# A minibinder against a BT-3987-like domain protein

The target was a BT-3987-like N-terminal domain-containing protein from Sphingobacteriaceae.

Target sequence: MKRISLYTTVIGLALISSLSSCLKDDSQPDFTQNQPIIELPVGSSAGNGGGNSIAASTPAGTAAADYFIYVNYAAPEANPSDVTVTLAVSEAALTKFNQVNGTAYPILPIAAYTLTSNKVVIPTGQRQVKFPVKINTTMLDPKIKYALPFSITDGGGFTVSGNFGTLISIITLTSQ

Starting binder: DKYSFKFNFDEGKPSPFVKQLIKEAIQSIEAAEEGKITEEQAINYLKYLLQRYKDEVEIKKKMQ

In silico complex, binder last:
């Protein structure tokens, strides 16, 4: 056990203890896993079981607007080989998000987006990769926020994050 | 987002991502105190959480 890691842990613990009363809940990760985890980073969660979302903007009236999310290999060391990650649109994740948060975001219609592939490769040593989406916003009502819910369905041999394996993009269409 | 960030500065609240990491850190410490995992397992989990935070910061910079 490294002494430097212990000091970092002790300092982090001192800062955490002041917040513990607001952060308790019943869910618990598998703390015995020291293996790499595949995740969808950058989202935010209310901590209510509704999952992670990210506020995104794309221009309205655009036949092929570019959008992407990141896919990340989370481990102390960078990935030693290429990692092929598979994603899917998860309507169930959006249904749960809306139910828990009291929202009613409609799913982005399948006809309005194109995926290059349902897979991406995290190149050796890079930790993360962009998962690209093309969106035809000419088909969409600019007054509506559409949701694009992605879940990781295969982590390329690695564990998918229980808390960060799903990311729901809430898309605002910008005028002009 | 109603959670604006640095809890040891200005308005001082951690982001929802940081709150989740803190919650998991507390849970790992509690699991070690209860004897469900070893201290080494808890420390290794905290190293994992720190790397996830670093990755989050780096990715947010790329998104500017």
């Amino acid at each position: 056990m490294k002494r430097i890691s212990l000091y970092t842990t002790v300092i982090g613990l001192a800062l955490i203890s002041s917040l513990s009363s607001c952060l308790k809940d019943d869910s618990q990760p598998d703390f015995t896993q020291n293996q790499p985890i595949i995740e969808l980073p950058v989202g935010s969660s209310a901590g209510n079981g509704g999952g992670n979302s990210i506020a995104a903007s794309t221009p309205a009236g655009t036949a092929a607007a570019d959008y992407f999310i990141y896919v990340n290999y989370a481990a102390p060391e960078a990935n030693p080989s290429d990692v092929t990650v598979t994603l899917a649109v998860s309507e169930a994740a959006l249904t749960k998000f809306n139910q828990v948060n009291g929202t009613a975001y409609p799913i982005l219609p399948i006809a309005a987006y194109t995926l290059t592939s349902n897979k991406v490769v995290i190149p050796t040593g890079q930790r993360q990769v962009k998962f690209p989406v093309k969106i035809n916003t000419t088909m969409l009502d600019p007054k509506i926020k559409y949701a694009l819910p992605f879940s990781i369905t295969d982590g390329g041999g690695f564990t998918v994050s229980g808390n960060f394996g799903t990311l729901i993009s809430i898309i605002t269409l910008t005028s002009q | 987002d109603k959670y604006s960030f640095k809890f040891n500065f200005d308005e001082g609240k951690p982001s929802p991502f940081v709150k989740q990491l803190i919650k998991e850190a507390i849970q790992s410490i509690e699991a070690a105190e209860e004897g469900k995992i070893t201290e080494e397992q808890a420390i290794n989990y905290l190293k994992y959480l720190l790397q996830r935070y670093k990755d989050e910061v780096e990715i947010k910079k790329k998104m500017q």

Every structure and outcome here reflects how a predictive model saw the interface; none was measured in a laboratory.

## The helical face

The first candidate changed binder Pro14 to Leu, in a loop, and Arg52 to Tyr, in the second helix. It was expected to be a weaker binder than the starting design. Pro14 had made no lasting contact, but Arg52 had formed a salt bridge with target Glu39 and rested against Ala74 and Phe164. Losing that charge pair was a plausible cause, although the substitutions came together and the model could not place the variant reliably.

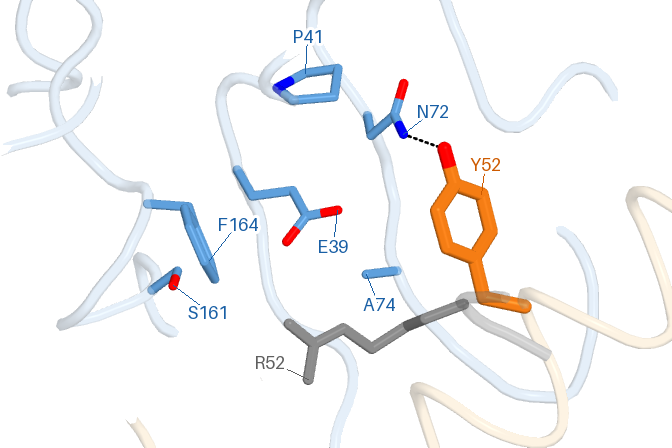
Binder Arg52 to Tyr, with the old side chain gray, the new one orange, and target residues including Glu39, Ala74 and Phe164 blue. Here and below, any dashes link polar atoms that lie close in one sampled model; only those that persist from model to model count as bonds in the text.

Ile29 to Pro, in the first helix, and Tyr48 to Met, in the second, left computed binding about level. Position 29 lost its contact with target Leu13, while position 48 exchanged target Ile37 and Ala74 for Pro76. The binder shifted, and its Tyr45 gained a backbone hydrogen bond to target Asn34. Gains may have offset losses, and the starting design was retained.

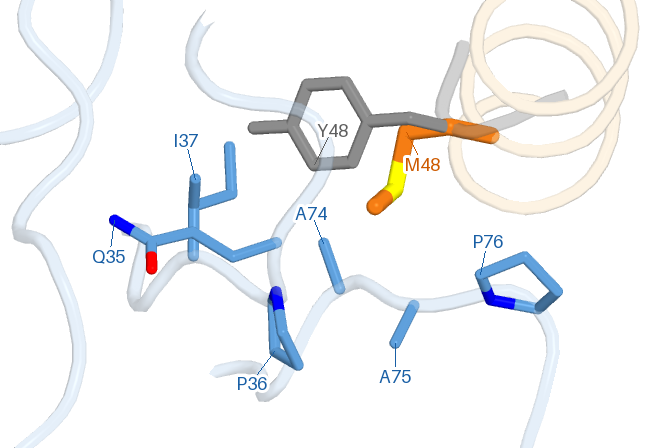
Binder Tyr48 to Met, near target Ile37, Ala74 and Pro76.

## The binder's amino-terminal loop and strand

Tyr3 to Asn, in the amino-terminal loop, and Asn8 to His, in the adjoining strand, made the design far more likely to bind, by the model. Neither original residue had held a steady contact. In the shifted pose, Asn3 formed a backbone-to-backbone hydrogen bond with target Asp66. His8 did the same with target Ala55, packed against Ala55 and Ala56, and hydrogen-bonded to Ser57. Binder Phe5 settled onto target Ala56, Ser57 and Thr58, while binder Glu24 lost its hydrogen bond to target Asn163.

The gain probably came from laying this segment along a target strand, as in a β-sheet. Neither substitution could be credited alone, and both were carried forward in the best design so far.

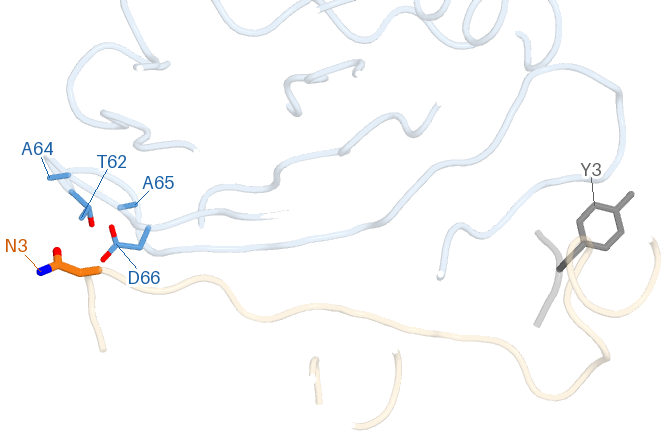
Binder Tyr3 to Asn, near target Thr62, Ala65 and Asp66, with the old binder overlaid on the new pose.

With Asn3 to Ala, computed binding went down. Ala3 only grazed target Pro59, and the backbone bond to Asp66 was gone. Binder Phe5 lost target Ser57, Ala65 and Ile135, though it gained Phe68. Alanine offers the same backbone groups as asparagine, so the asparagine side chain may have helped indirectly by shaping the loop. Asn3 stayed.

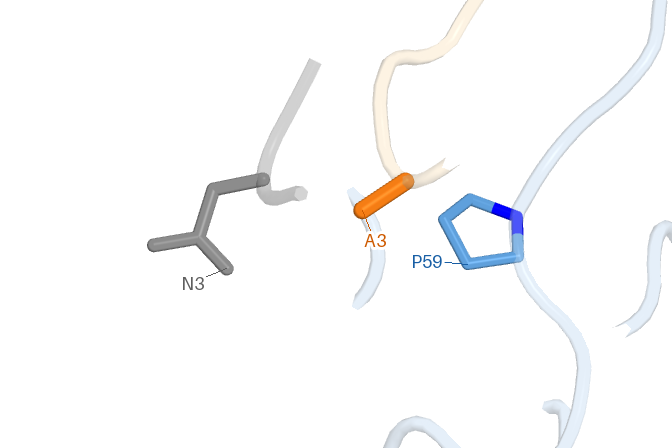
Binder Asn3 to Ala, beside target Pro59, with the old binder overlaid on the new pose.

The next candidate combined Lys2 to Glu with His8 to Tyr and was expected to be a much weaker binder. Position 2 had no stable contact in either form, whereas Tyr8 kept none of histidine's contacts with target Ala55, Ala56 and Ser57. The binder moved, its Asn3 parting from target Asp66 and its Phe5 from Ala56 and Ser57. The contacts pointed toward position 8 without excluding the charge reversal, and neither change was kept.

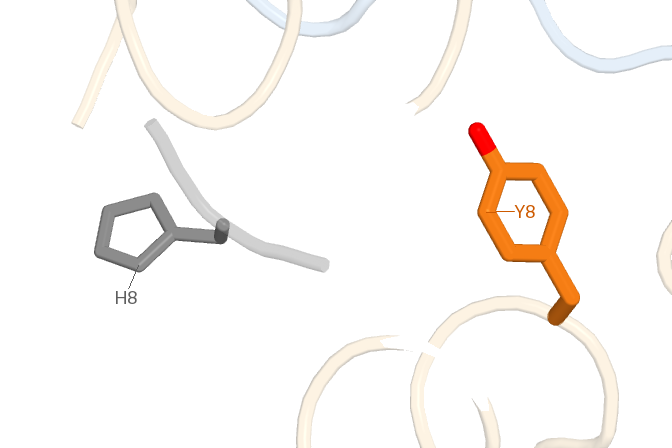
Binder His8 to Tyr, with the old binder overlaid on the new pose and no target residue within drawing range.

Phe7 to Tyr together with His8 to Tyr was predicted to destabilize the complex greatly. Phe7 had occupied a largely nonpolar patch of target Ile54, Ala56, Tyr67 and Phe68. Neither tyrosine stayed in contact as the pose shifted, and binder Asn3 and Phe5 again lost contacts. Burying an added hydroxyl at position 7 could have been costly, but its effect could not be separated from that of Tyr8. The pair was dropped.

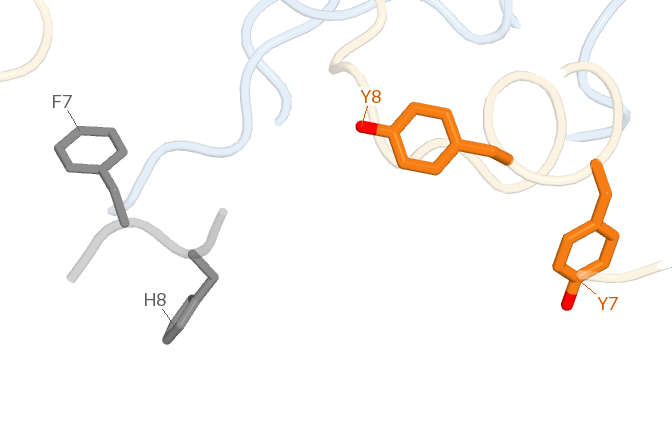
Binder Phe7 to Tyr and His8 to Tyr, with the old binder overlaid on the new pose and no target residue within drawing range.

## The helices and the strand's flank

Glu30 to Lys, in the first helix, raised computed binding and gave the best design so far. Neither residue touched the target consistently. Elsewhere, binder Phe9 reached target Ser44 and binder Asp10 hydrogen-bonded to target Ser45, while other contacts lapsed, including the bond from binder Glu56 to the backbone of target Val42. The contacts did not explain how the charge reversal helped.

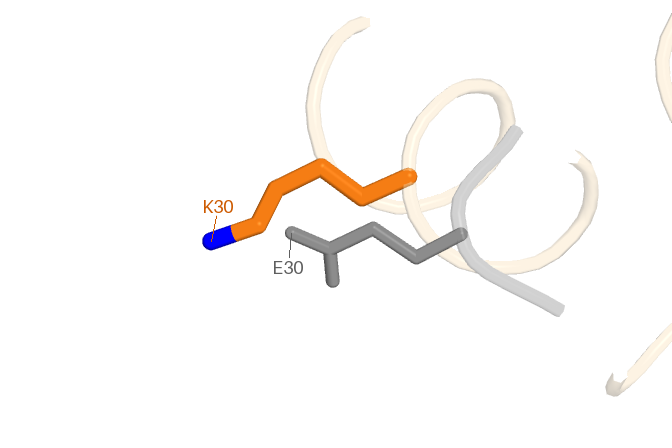
Binder Glu30 to Lys, with no target residue within drawing range.

His8 to Tyr, now made alone, left the design far less likely to bind, by the model. Histidine had made backbone hydrogen bonds with target Ser44 and Ala55 and had also bonded to Ser57; the variant had no dependable placement. This substitution was therefore sufficient for a large predicted loss, perhaps because the longer phenol side chain could not reproduce the fit and bonding geometry of the imidazole. His8 remained.

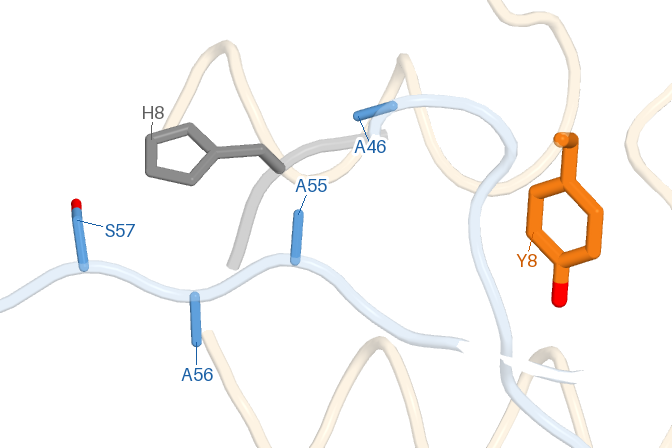
Binder His8 to Tyr, near target Ala55, Ala56 and Ser57, with the variant overlaid on the earlier pose.

Met63 to Gln, near the end of the second helix, was expected to give a weaker binder. Methionine had lain against target Val42 and Tyr70, whereas glutamine kept only Tyr70. Binder Phe9 and Ile59 also came away from target Val42. A polar amide probably suited this hydrophobic cluster less well than a thioether of similar length, and methionine was kept.

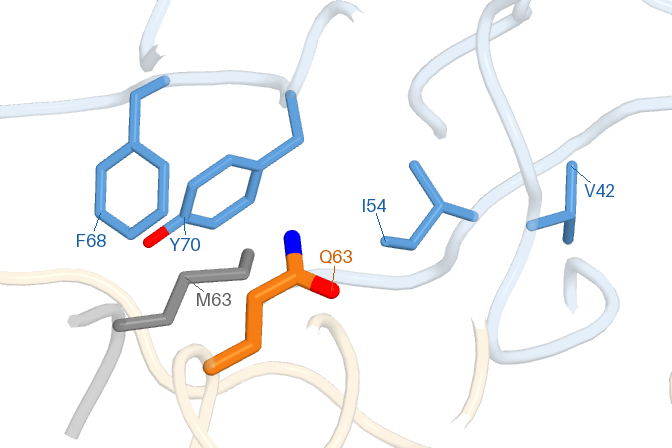
Binder Met63 to Gln, near target Val42, Ile54, Phe68 and Tyr70.

Asp10 to Leu, in the loop after the strand, made no appreciable difference to computed binding. Aspartate had touched and hydrogen-bonded to target Ser45. Leucine leaned on both Ser44 and Ser45, while binder Phe9 lost touch with Ser44. This site seemed to accept either a polar bond or simple packing, and the best design so far kept Asp10.

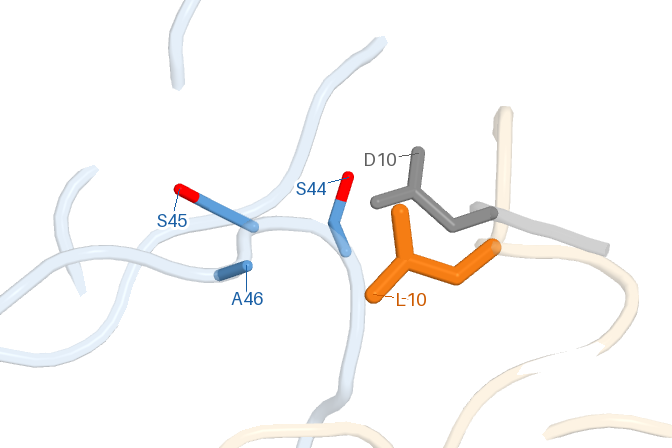
Binder Asp10 to Leu, near target Ser44, Ser45 and Ala46, with the old binder overlaid on the new pose.

## Along the second helix

When Lys2 to Trp was paired with Tyr48 to Gln, computed binding fell sharply. Lys2 had only brushed target Thr58, Pro59 and Thr62, while Tyr48 had rested on target Ala75 and Pro76. The model found no convincing arrangement for the variant, so either the lost ring at position 48 or the added bulk at position 2 could have been responsible. Both were discarded.

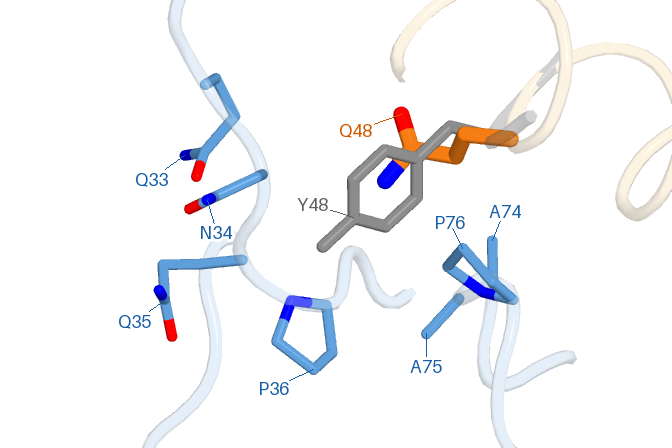
Binder Tyr48 to Gln, near target Asn34, Ala75 and Pro76, with the variant overlaid on the earlier pose.

A candidate carrying Gln41 to Thr and Ile59 to Arg was far less likely to bind, by the model. Gln41 had touched target Thr32, and Ile59 had sat among target Val42, Tyr70, Asn72 and Gln128. A long, charged side chain in that partly hydrophobic site was the likelier difficulty, but with paired substitutions and no trustworthy pose, this remained an inference. Neither was adopted.

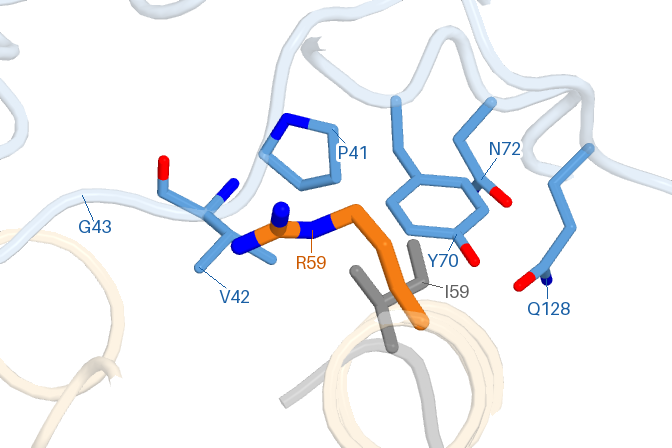
Binder Ile59 to Arg, near target Val42, Tyr70, Asn72 and Gln128, with the variant overlaid on the earlier pose.

Tyr48 to Trp was predicted to stabilize the complex and became part of the best design so far. Tryptophan kept the contacts with target Ala75 and Pro76 and extended to Asn34, Gln35 and Pro36. Binder Ala31 and Ile37 also met target Phe31, and binder Lys47 met target Pro76. Aromatic faces pack well against proline rings, and the broader indole probably helped by spanning both target loops.

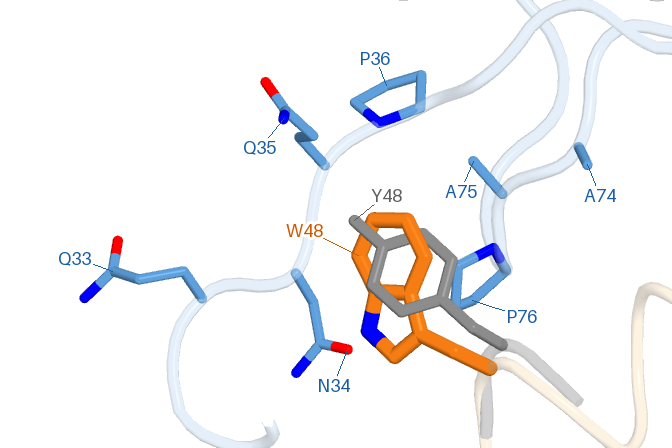
Binder Tyr48 to Trp, near target Asn34, Gln35, Pro36, Ala75 and Pro76.

## The binder's phenylalanines

Phe5 to Trp, in the amino-terminal loop, lowered computed binding. Tryptophan retained much of the site, including target Tyr67, Ile135 and Ile171, but lost Ala65 and Asp66, and binder Asn3 no longer bonded to Asp66. The larger ring may have displaced the loop. A new salt bridge from binder Lys23 to target Asp25 apparently did not compensate, and Phe5 stayed.

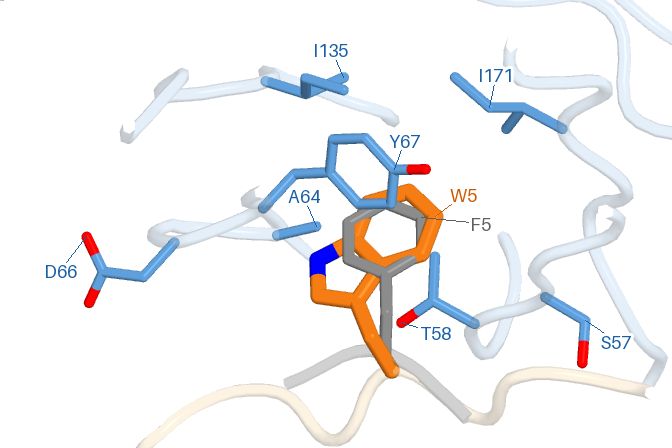
Binder Phe5 to Trp, near target Ser57, Asp66, Tyr67, Ile135 and Ile171.

Phe9 to Tyr, just after the strand, and Phe17 to Asp, in the first helix, were together expected to give a much weaker binder. Tyr9 kept target Val42 but lost Ile54. Phe17 had covered target Glu39, Pro41 and Phe164, whereas Asp17 held no steady contact, plausibly because it removed nonpolar surface and brought a negative charge toward Glu39. Binder Asp10 also let go of target Ser45. Each substitution's share was unresolved, and neither was kept.

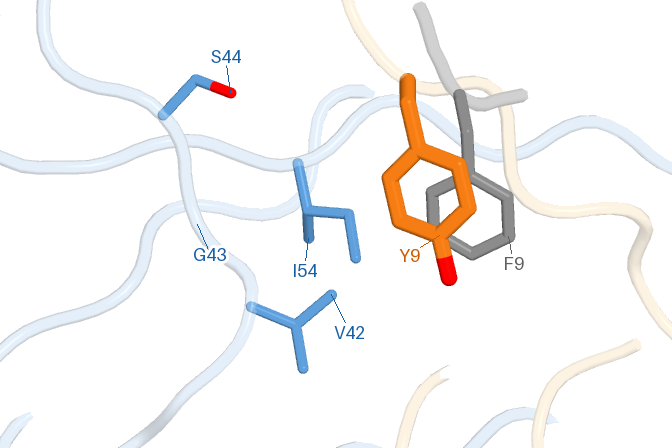
Binder Phe9 to Tyr, near target Val42, Ser44 and Ile54.

Phe9 to Gln, on its own, was predicted to destabilize the complex severely. The phenyl ring had packed against target Val42 and Ile54, but glutamine found no lasting partner. Farther away, binder Ala31 and Ile37 lost target Phe31. As tyrosine had also lost contact here, the site appeared to prefer a wholly nonpolar side chain, and Phe9 was retained.

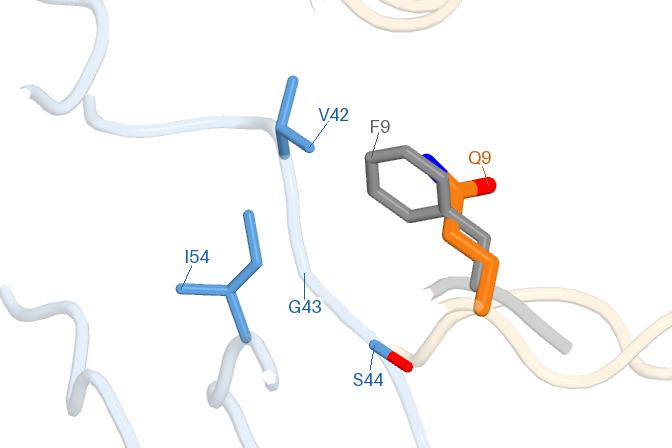
Binder Phe9 to Gln, near target Val42, Gly43, Ser44 and Ile54.

## The whole interface

The best design overall carried Tyr3 to Asn, Asn8 to His, Glu30 to Lys and Tyr48 to Trp. It was expected to be a far stronger binder than the starting design, and its interface was predicted with confidence.

Final binder: DKNSFKFHFDEGKPSPFVKQLIKEAIQSIKAAEEGKITEEQAINYLKWLLQRYKDEVEIKKKMQ

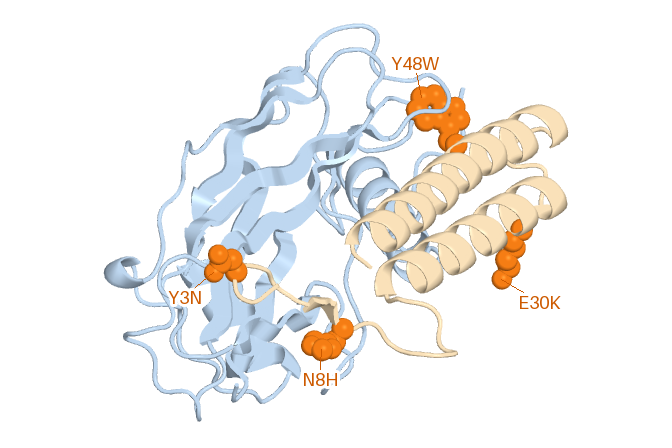
The whole final complex, with the target pale blue, the binder pale orange, and side chains that differ from the start as orange spheres.

The predictions favored a binder whose strand paired with the target backbone from Ala55 to Ser57, with histidine at binder position 8 and asparagine at position 3. Phenylalanines at binder positions 5, 7 and 9 supplied the nonpolar packing alongside, although Phe7 was never varied alone.

On the binder's helices, the predictions favored a broad aromatic side chain at position 48, between target Pro36 and Pro76, and hydrophobic residues at 63 and probably 59, against target Val42 and Tyr70. Binder Phe17 and Arg52, both beside target Glu39, appeared worth keeping, on evidence from paired substitutions only. Lysine was preferred to glutamate at binder position 30 for reasons the contacts did not reveal, and position 10 accepted aspartate or leucine.

By the model, the binder changes to avoid were larger rings at positions 5 and 8, alanine at position 3, and polar amides at positions 9 and 63. Added bulk was favored where it reached new target surface while keeping its existing contacts, and disfavored where it appeared to disturb the backbone pairing.